The target was a histidine phosphatase family protein from Lactobacillus. Its binding site was a hydrophobic patch formed by I50, I52, I79, L154 and L158 where strands meet a helix, with Y83 nearby and charged residues such as D49, K77, K150 and K159 around the rim.

Target sequence: MKTIYLVRHGETYMNLYTKMQGWSDTPLTQRGIKGAKELGKELSKIPFDIAITSDLKRAHDTCNIIVKENINSKKLKVIPTPYFREQFYGYLEGLDSEMAWRMAGSPHGYQHSKDMFTNEKIDTIRNWCKDADPFKQAEDANEYWQRLNKGFKLISELKNVKNVLLVTHGFTIRSIVNKFAPEIDVHKDPRNSSFTRIELTTPQNIHVLDYDNQII

Starting sequence of the 90-residue minibinder: MSYSALDRNGKLYSEKITIKNIKKAFKESGLEYTKEDLKAVKFLWKKVKKAKTKEEKEKYADRYLLLMMAVNAIYTTNEDIDELVKKLMK

Modelled complex:
């Protein structure tokens, strides 16, 4: 059993502009850099055994900032992987976020993302994003979980690893929490530079401890 | 571990399996690499390069990523790596 600290990357310019940011990538803002450093200090006494990150630059940069503040900073290497990326939104990438969610939800009777996320499972909405993509290149739920499960499988196979720092993305954290703890309200993203704790035994046996924290 | 090791299209570290990269990871982690470790890196490198299917390429790329994670985990021992290498070579 391993405790994973899921971190949402720091604020980016696409977050500031409220744009759909899946595989599209923009730099951390100055607030994003500061927020990541503050979270790193808050988590500094947790003896992370390994630091894993989405390979998207915004997540990788956030992970580098956090690791520098940690008690294990001299030995803790940052290991990027594509398996914990944000969802690929296809044609919806870079659109105004509420407009993109409306494109996904309006064929199913939703005008507003809050109502859609309150009333529907995230994997259903994920499939609606692919339906709304005229090129059908967005990830569906099956493709999405195949790669996340590979990432969790690799982490579960590490010997003598107890505490994992994992820097990833807002919709990814919501997706994990919604799947394994559906009683938790995830209708909106966790804050940038927040952490969520899960206990990993296998990719199919994950226990959610909490959601959207910025202090221990 | 540089940004140049991964492109924006999500190529895995497995695309950069080299003896140099594994030797560097051992040195930085304070672990001692063995002939068996070098055989494992050479095996994985050849399998990824010669893979004819996406599934085969991903299999050996995942083995490389696991080895890199294990070598870079703080409390990993040489005995832990020896056990892992035996598993990866099957």
């Amino acid at each position: 059993m391993k405790t994973i600290y899921l971190v949402r990357h720091g604020e980016t310019y696409m977050n500031l502009y409220t744009k759909m940011q899946g595989w599209s990538d923009t730099p951390l803002t100055q607030r994003g850099i500061k927020g990541a450093k503050e979270l790193g200090k808050e988590l500094s006494k947790i003896p992370f055994d390994i630091a894993i990150t989405s390979d998207l630059k915004r997540a990788h940069d956030t992970c580098n900032i956090i690791v520098k503040e940690n008690i294990n900073s001299k030995k803790l290497k940052v290991i990027p992987t594509p398996y914990f990326r944000e969802q690929f939104y296809g044609y919806l990438e870079g659109l105004d976020s509420e407009m993109a969610w409306r494109m996904a939800g309006s064929p199913h009777g939703y005008q507003h993302s809050k109502d859609m996320f309150t009333n529907e499972k995230i994997d259903t909405i994920r499939n609606w994003c692919k339906d709304a993509d005229p090129f059908k290149q967005a990830e569906d739920a099956n493709e999405y979980w195949q790669r996340l499960n590979k990432g969790f499988k690799l982490i579960s196979e590490l010997k003598n690893v107890k505490n994992v720092l994992l820097v990833t993305h807002g919709f990814t954290i919501r997706s994990i929490v919604n799947k394994f703890a559906p009683e938790i309200d995830v209708h909106k993203d966790p804050r940038n530079s927040s952490f969520t704790r899960i206990e990993l035994t296998t990719p199919q046996n994950i226990h959610v401890l909490d959601y959207d924290n910025q202090i221990i | 571990m540089s940004y140049s090791a991964l492109d924006r299209n999500g190529k895995l570290y497995s695309e950069k399996i080299t003896i140099k990269n594994i030797k560097k990871a051992f040195k930085e982690s304070g672990l001692e690499y063995t002939k068996e470790d070098l055989k494992a890196v050479k095996f994985l490198w050849k399998k990824v390069k010669k893979a004819k299917t996406k599934e085969e390429k991903e299999k050996y790329a995942d083995r490389y990523l696991l080895l890199m994670m294990a070598v870079n985990a703080i409390y990993t021992t040489n005995e832990d790596i020896d056990e892992l290498v035996k598993k990866l070579m099957k």

The binder laid its third helix across the patch, the following loop beside target D49, and its fourth helix near target K159. All structures and outcomes here were computed, and none was measured in an assay. Each design was made from the best one so far, the parent, and compared with it.

## Design 1: Y3R and Y13W

With Y3R and Y13W applied, predicted binding was greatly reduced. Binder position 3, in a loop, went from no steady contact to grazing target P82, while W13 rested on target P80 as the tyrosine had. The contacts did not explain so large a loss, and the starting design remained the parent.

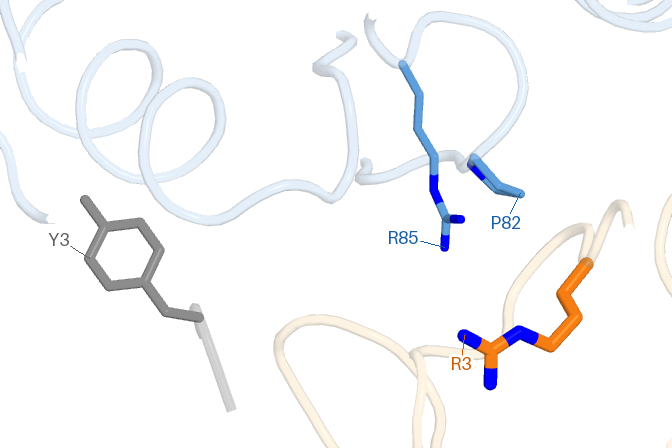
Y3R near target P82 and R85, with the old binder laid onto the new pose, the old side chain gray, the new one orange and target residues blue. The close-ups each come from a single predicted structure, whose polar contacts are dashed; the description keeps to bonds found in a majority of the models.

## Design 2: Y13F and L66K

The Y13F, L66K variant was predicted to bind far worse, and it could not be placed reliably. Binder Y13 had touched target P80, and L66, on helix 3, had lain against target L154, E157 and L158. A charge between those leucines was plausibly costly, although the lost tyrosine hydroxyl may also have mattered.

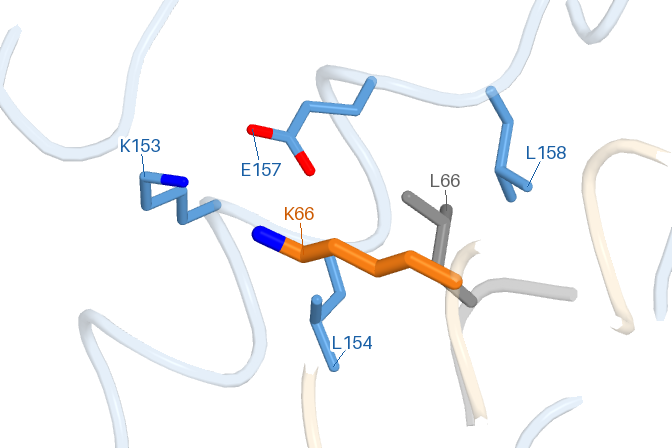
L66K laid onto the earlier design's pose, beside target K153, L154, E157 and L158.

## Design 3: D62V and I74E

D62V and I74E came next; modelled binding dropped steeply, leaving no dependable binding geometry. Binder D62, on helix 3, had hydrogen-bonded to target Y83, which a valine side chain cannot do. In the following loop, I74 had nestled among target D49, N72, K75 and L76, where glutamate would bring like charges together. Either replacement could have been responsible.

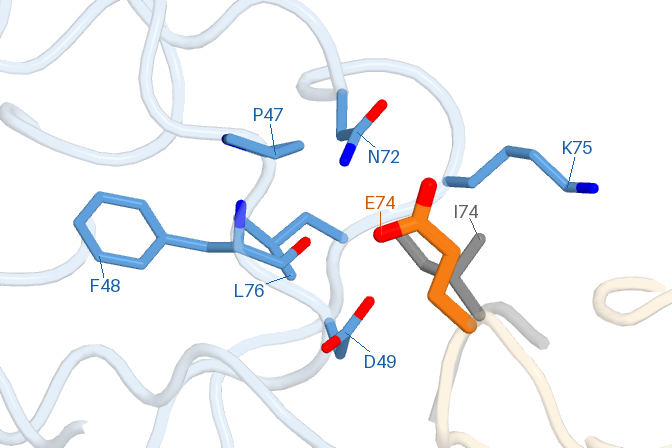
I74E laid onto the earlier design's pose, among target P47, F48, D49, N72, K75 and L76.

## Design 4: D37S and Y75K

In this binder, D37S with Y75K boosted predicted binding. Binder Y75 had simply leaned on target D49; lysine kept that contact and added a salt bridge. Binder M69 also reached target L154. Position 37, on helix 2, made no steady contact either way, so the new charge pair was the likelier cause, though it was not tested alone. This design became the parent.

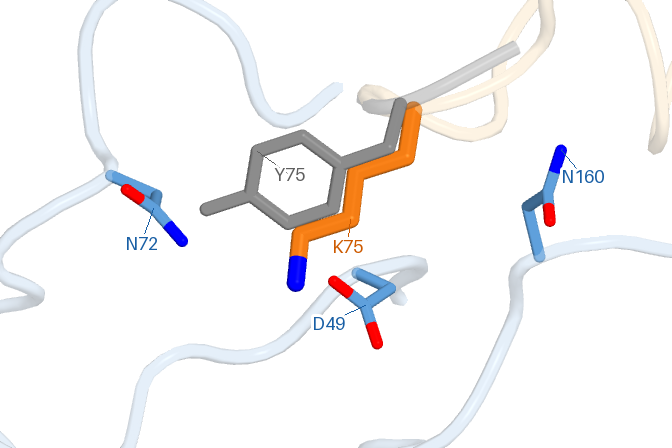
Y75K with target D49, N72 and N160.

## Design 5: Y3W and D62E

With Y3W and D62E in place, computed binding was roughly maintained. Binder position 3 traded glancing contacts with target W23 and R85 for packing against R147. E62 lost the hydrogen bond to target Y83 but still touched the ring and kept a salt bridge to target K150, suggesting that a longer acid could serve. Binder D80 lost its bridge to target K159. The parent was kept.

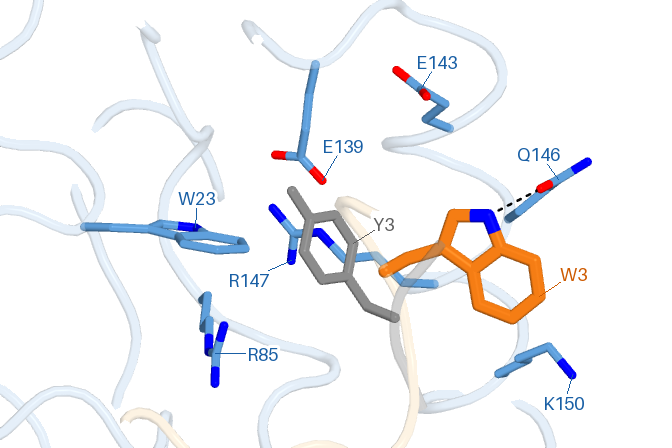
Y3W with target W23, R85, E139, E143, Q146, R147 and K150.

## Design 6: M1D and D80N

The variant carrying M1D and D80N was expected to bind much more weakly, and its placement was uncertain. Binder M1 had only brushed target W23, whereas D80, on helix 4, had a salt bridge to target K159 and a hydrogen bond to N160. Losing that carboxylate seemed the stronger suspect, since asparagine keeps the shape but not the charge.

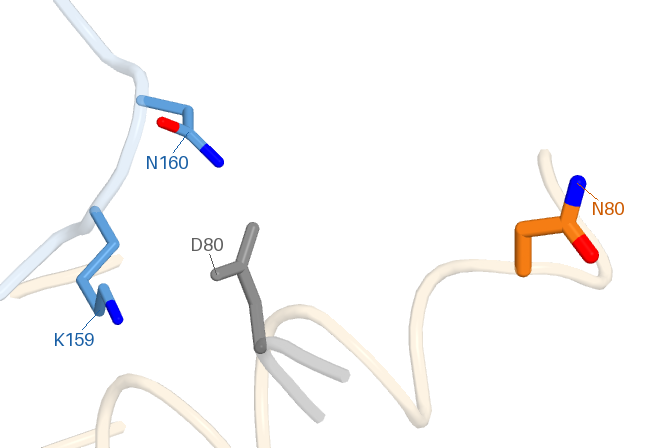
D80N laid onto the earlier design's pose, next to target K159 and N160.

## Design 7: L66Q and A70K

L66Q and A70K were tried together; binding fell sharply in the prediction. Binder Q66 still met target L154 and gained a hydrogen bond to E157, but lost the leucine's packing on L158. One turn along, A70 had skimmed target L158, and lysine only skimmed E157, L158 and K159. Polar groups probably suited this greasy surface poorly, even with a new hydrogen bond.

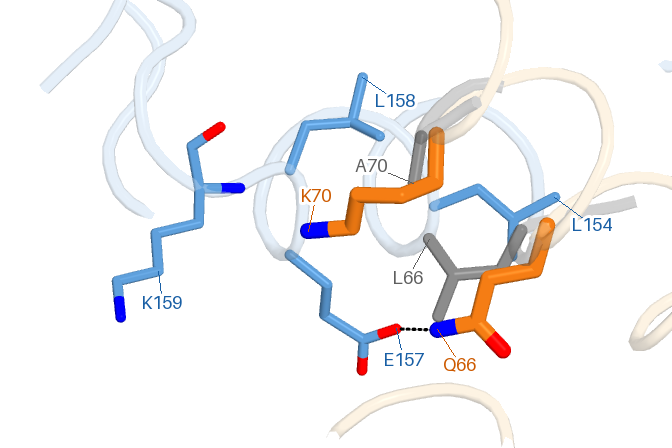
L66Q and A70K facing target L154, E157, L158 and K159.

## Design 8: E28V and A70P

Here E28V and A70P greatly reduced predicted binding, and no trustworthy complex emerged. Both binder residues had made only light contact, E28 on helix 1 with target K77 and A70 with target L158. Proline lacks the backbone NH that a helix needs, so it may have distorted helix 3, though the valine's part was not separable.

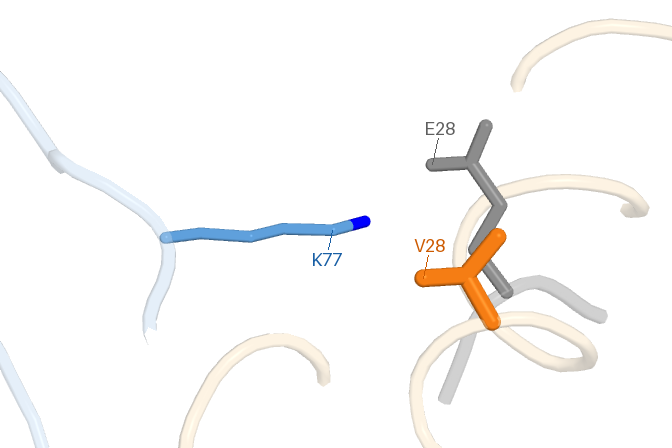
E28V beside target K77.

## Design 9: A5G and T18V

With A5G and T18V applied, predicted binding was enhanced. Binder position 5, in the opening loop, gave up faint contacts with target P82 and Y83, and position 18, on helix 1, had no steady contact before or after. The binder shifted, however, bringing its Y3 onto target I79 and P80. The benefit was presumably indirect, and both replacements passed into the new parent.

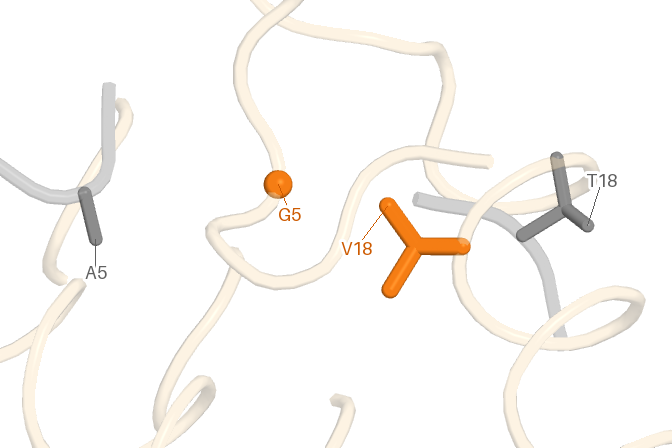
A5G and T18V, with the old binder laid onto the new pose and no target residue close enough to draw.

## Design 10: Y3D and M69L

The Y3D, M69L variant was modelled as binding about the same. Binder D3 kept contact with target I79 but lost P80 and the tyrosine's hydrogen bond to the V78 backbone. On helix 3, L69 covered target I52, I79, L154 and L158 as methionine had, exchanging I155 for I50. Either hydrophobic side chain apparently filled the patch, and the parent stayed.

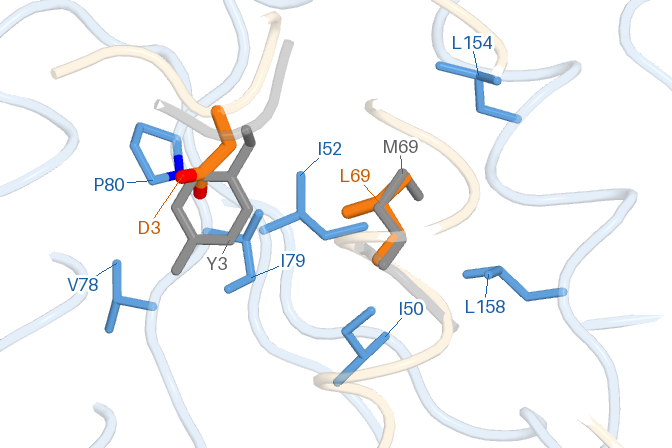
M69L and Y3D with target I50, I52, V78, I79, P80, L154 and L158.

## Design 11: E58I, A70L and E83T

E58I, A70L and E83T went in together; computed binding dropped a long way. Binder I58, on helix 3, still touched target K150 but could not form the glutamate's salt bridge, and T83, on helix 4, lost the bridge to target K159. Binder L70 packed more fully on target L158 than alanine had. Losing two charge pairs may have outweighed that, or the larger residue may itself have been unwelcome.

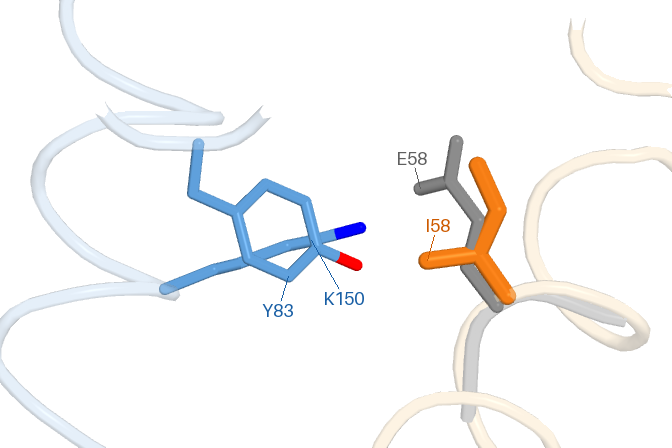
E58I near target Y83 and K150.

## Design 12: L66V, I74E and T76S

In this design, L66V, I74E and T76S cut predicted binding severely. The shorter binder V66 hardly reached target L154, E157 and L158. E74 kept the backbone hydrogen bond to target D49 but lost target N72 and L76, and S76 lost a slight touch on K159. Binder A73 left target I50 as M69 picked it up. Thinner hydrophobic packing was the likely problem.

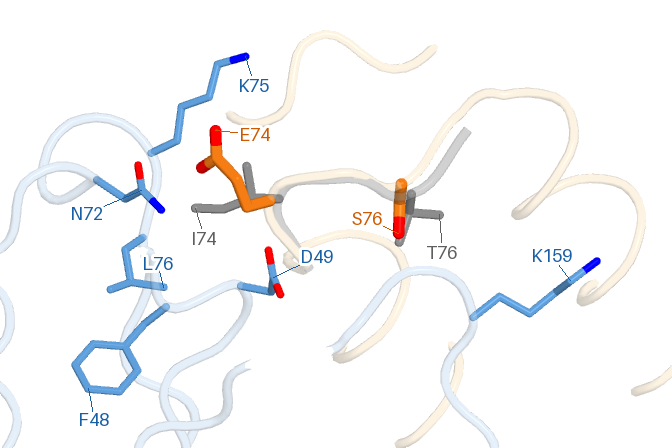
I74E and T76S among target F48, D49, N72, K75, L76 and K159.

## Design 13: E28R and E83D

With E28R and E83D applied, expected binding was essentially unchanged, so the parent was retained. Binder R28 lay against target K77 despite their like charges, where glutamate had only grazed it. The shorter binder D83 lost the salt bridge to target K159. That bridge therefore looked dispensable, and its loss alone was unlikely to explain design 11.

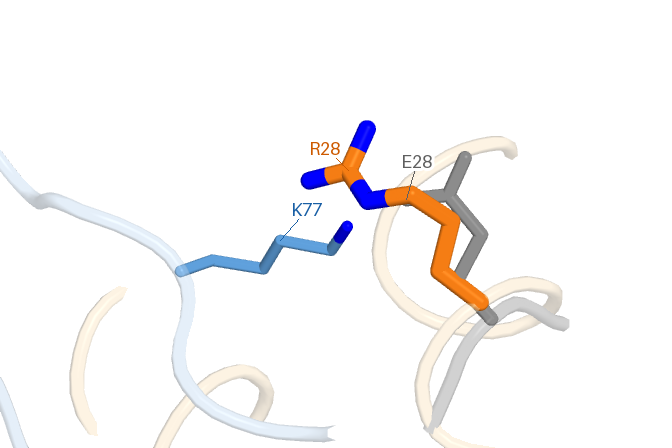
E28R alongside target K77.

## Design 14: G5A, N78D and K86E

The variant with G5A, N78D and K86E was predicted to bind better. None of these binder positions made steady target contact before or after, so direct contacts offered no explanation. G5A restored the original alanine, while the other two made helix 4 more negative, which may have suited the lysine-rich rim of the site. This design became the parent.

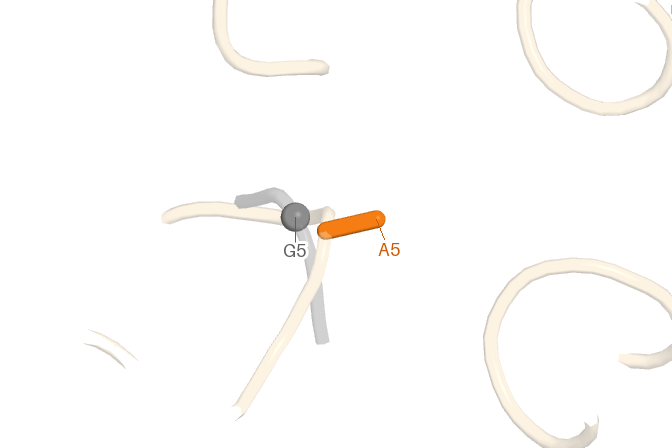
G5A, with no target residue near enough to be shown.

## Design 15: I74R and D80L

I74R and D80L followed; modelled binding plunged, and the binder found no convincing placement. Arginine put a long cation where binder I74 had fitted beside target K75 and L76, and leucine could not make the side-chain hydrogen bond from binder D80 to target N160. Both were plausible causes.

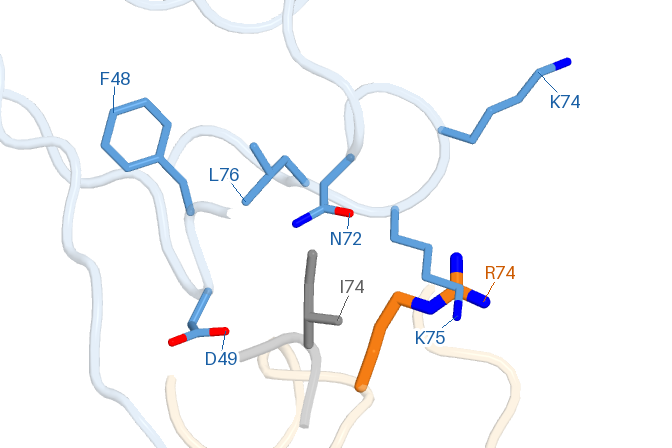
I74R laid onto the earlier design's pose, among target F48, D49, N72, K74, K75 and L76.

## Design 16: I74P and D78N

In this binder, I74P with D78N reduced predicted binding. Binder P74, having no backbone NH, lost the hydrogen bond to target D49 and kept only the contact with target K75. Binder M69 exchanged target I155 for I50, binder N72 left target I79, and binder E28 gained a salt bridge to target K77. D78N undid an earlier replacement without making steady contact, so the loosened loop was the more visible cause.

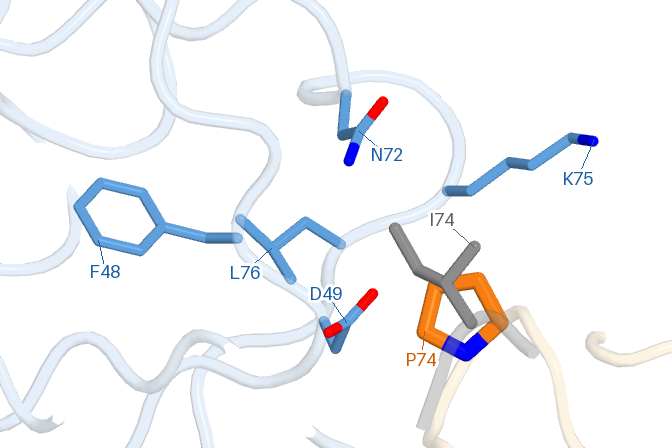
I74P with target F48, D49, N72, K75 and L76.

## Design 17: D62T and D80N

With D62T and D80N applied, predicted binding was much reduced. Binder T62 still hydrogen-bonded to target Y83 but packed on L154 instead of the ring, and N80 lost the hydrogen bond to target N160. Binder L66 and M69 also let go of target L158 and I155, respectively. Removing both acids may have unseated helix 3, though their shares could not be separated.

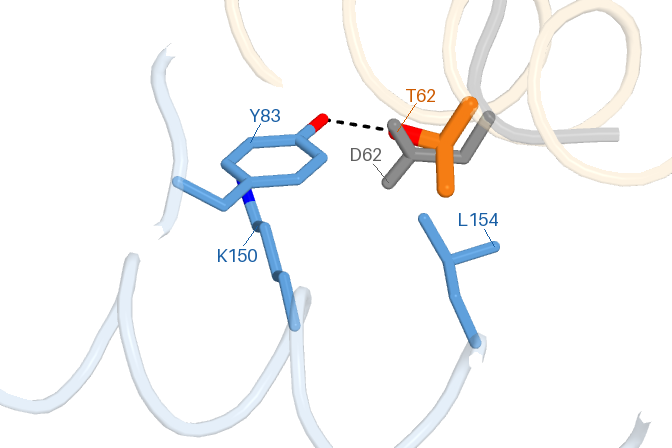
D62T with target Y83, K150 and L154.

## What the predictions favored

Design 14 was the best overall, with a confidently modelled interface and predicted binding far better than at the start. It carried T18V, D37S, Y75K, N78D and K86E, of which only K75 made steady contact with the target.

Final sequence: MSYSALDRNGKLYSEKIVIKNIKKAFKESGLEYTKESLKAVKFLWKKVKKAKTKEEKEKYADRYLLLMMAVNAIKTTDEDIDELVEKLMK

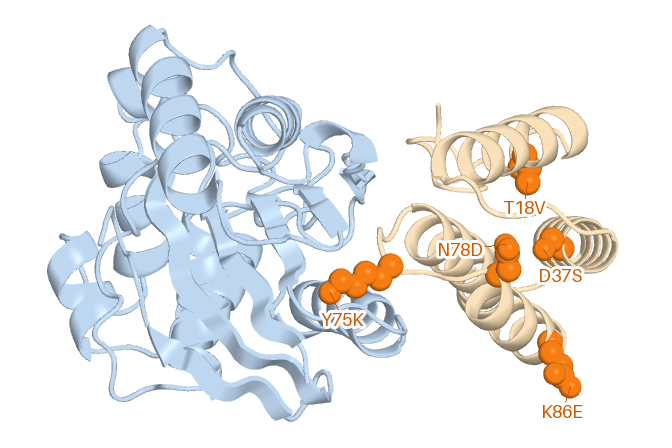
The whole final complex, with the target pale blue, the binder pale orange and side chains that differ from the start as orange spheres.

The predictions favored a hydrophobic face on binder helix 3: L65 and L66 against target L154, and methionine or leucine at 69 over target I52, I79 and L158. In the next loop they favored isoleucine at 74, its backbone bonded to target D49, and lysine at 75 to pair with that aspartate. Around this core they favored acids on the binder: aspartate or glutamate at 62 by target Y83, D80 by target N160, and perhaps E58 by target K150. Binder positions 3 and 28 and the salt bridge from 83 appeared more negotiable.

Replacements always came in groups, so individual blame remained an inference. Still, the predictions argued against polar or shorter residues at binder position 66, charges or proline at 74, uncharged residues at 62 or 80, and giving up the small alanine at 70.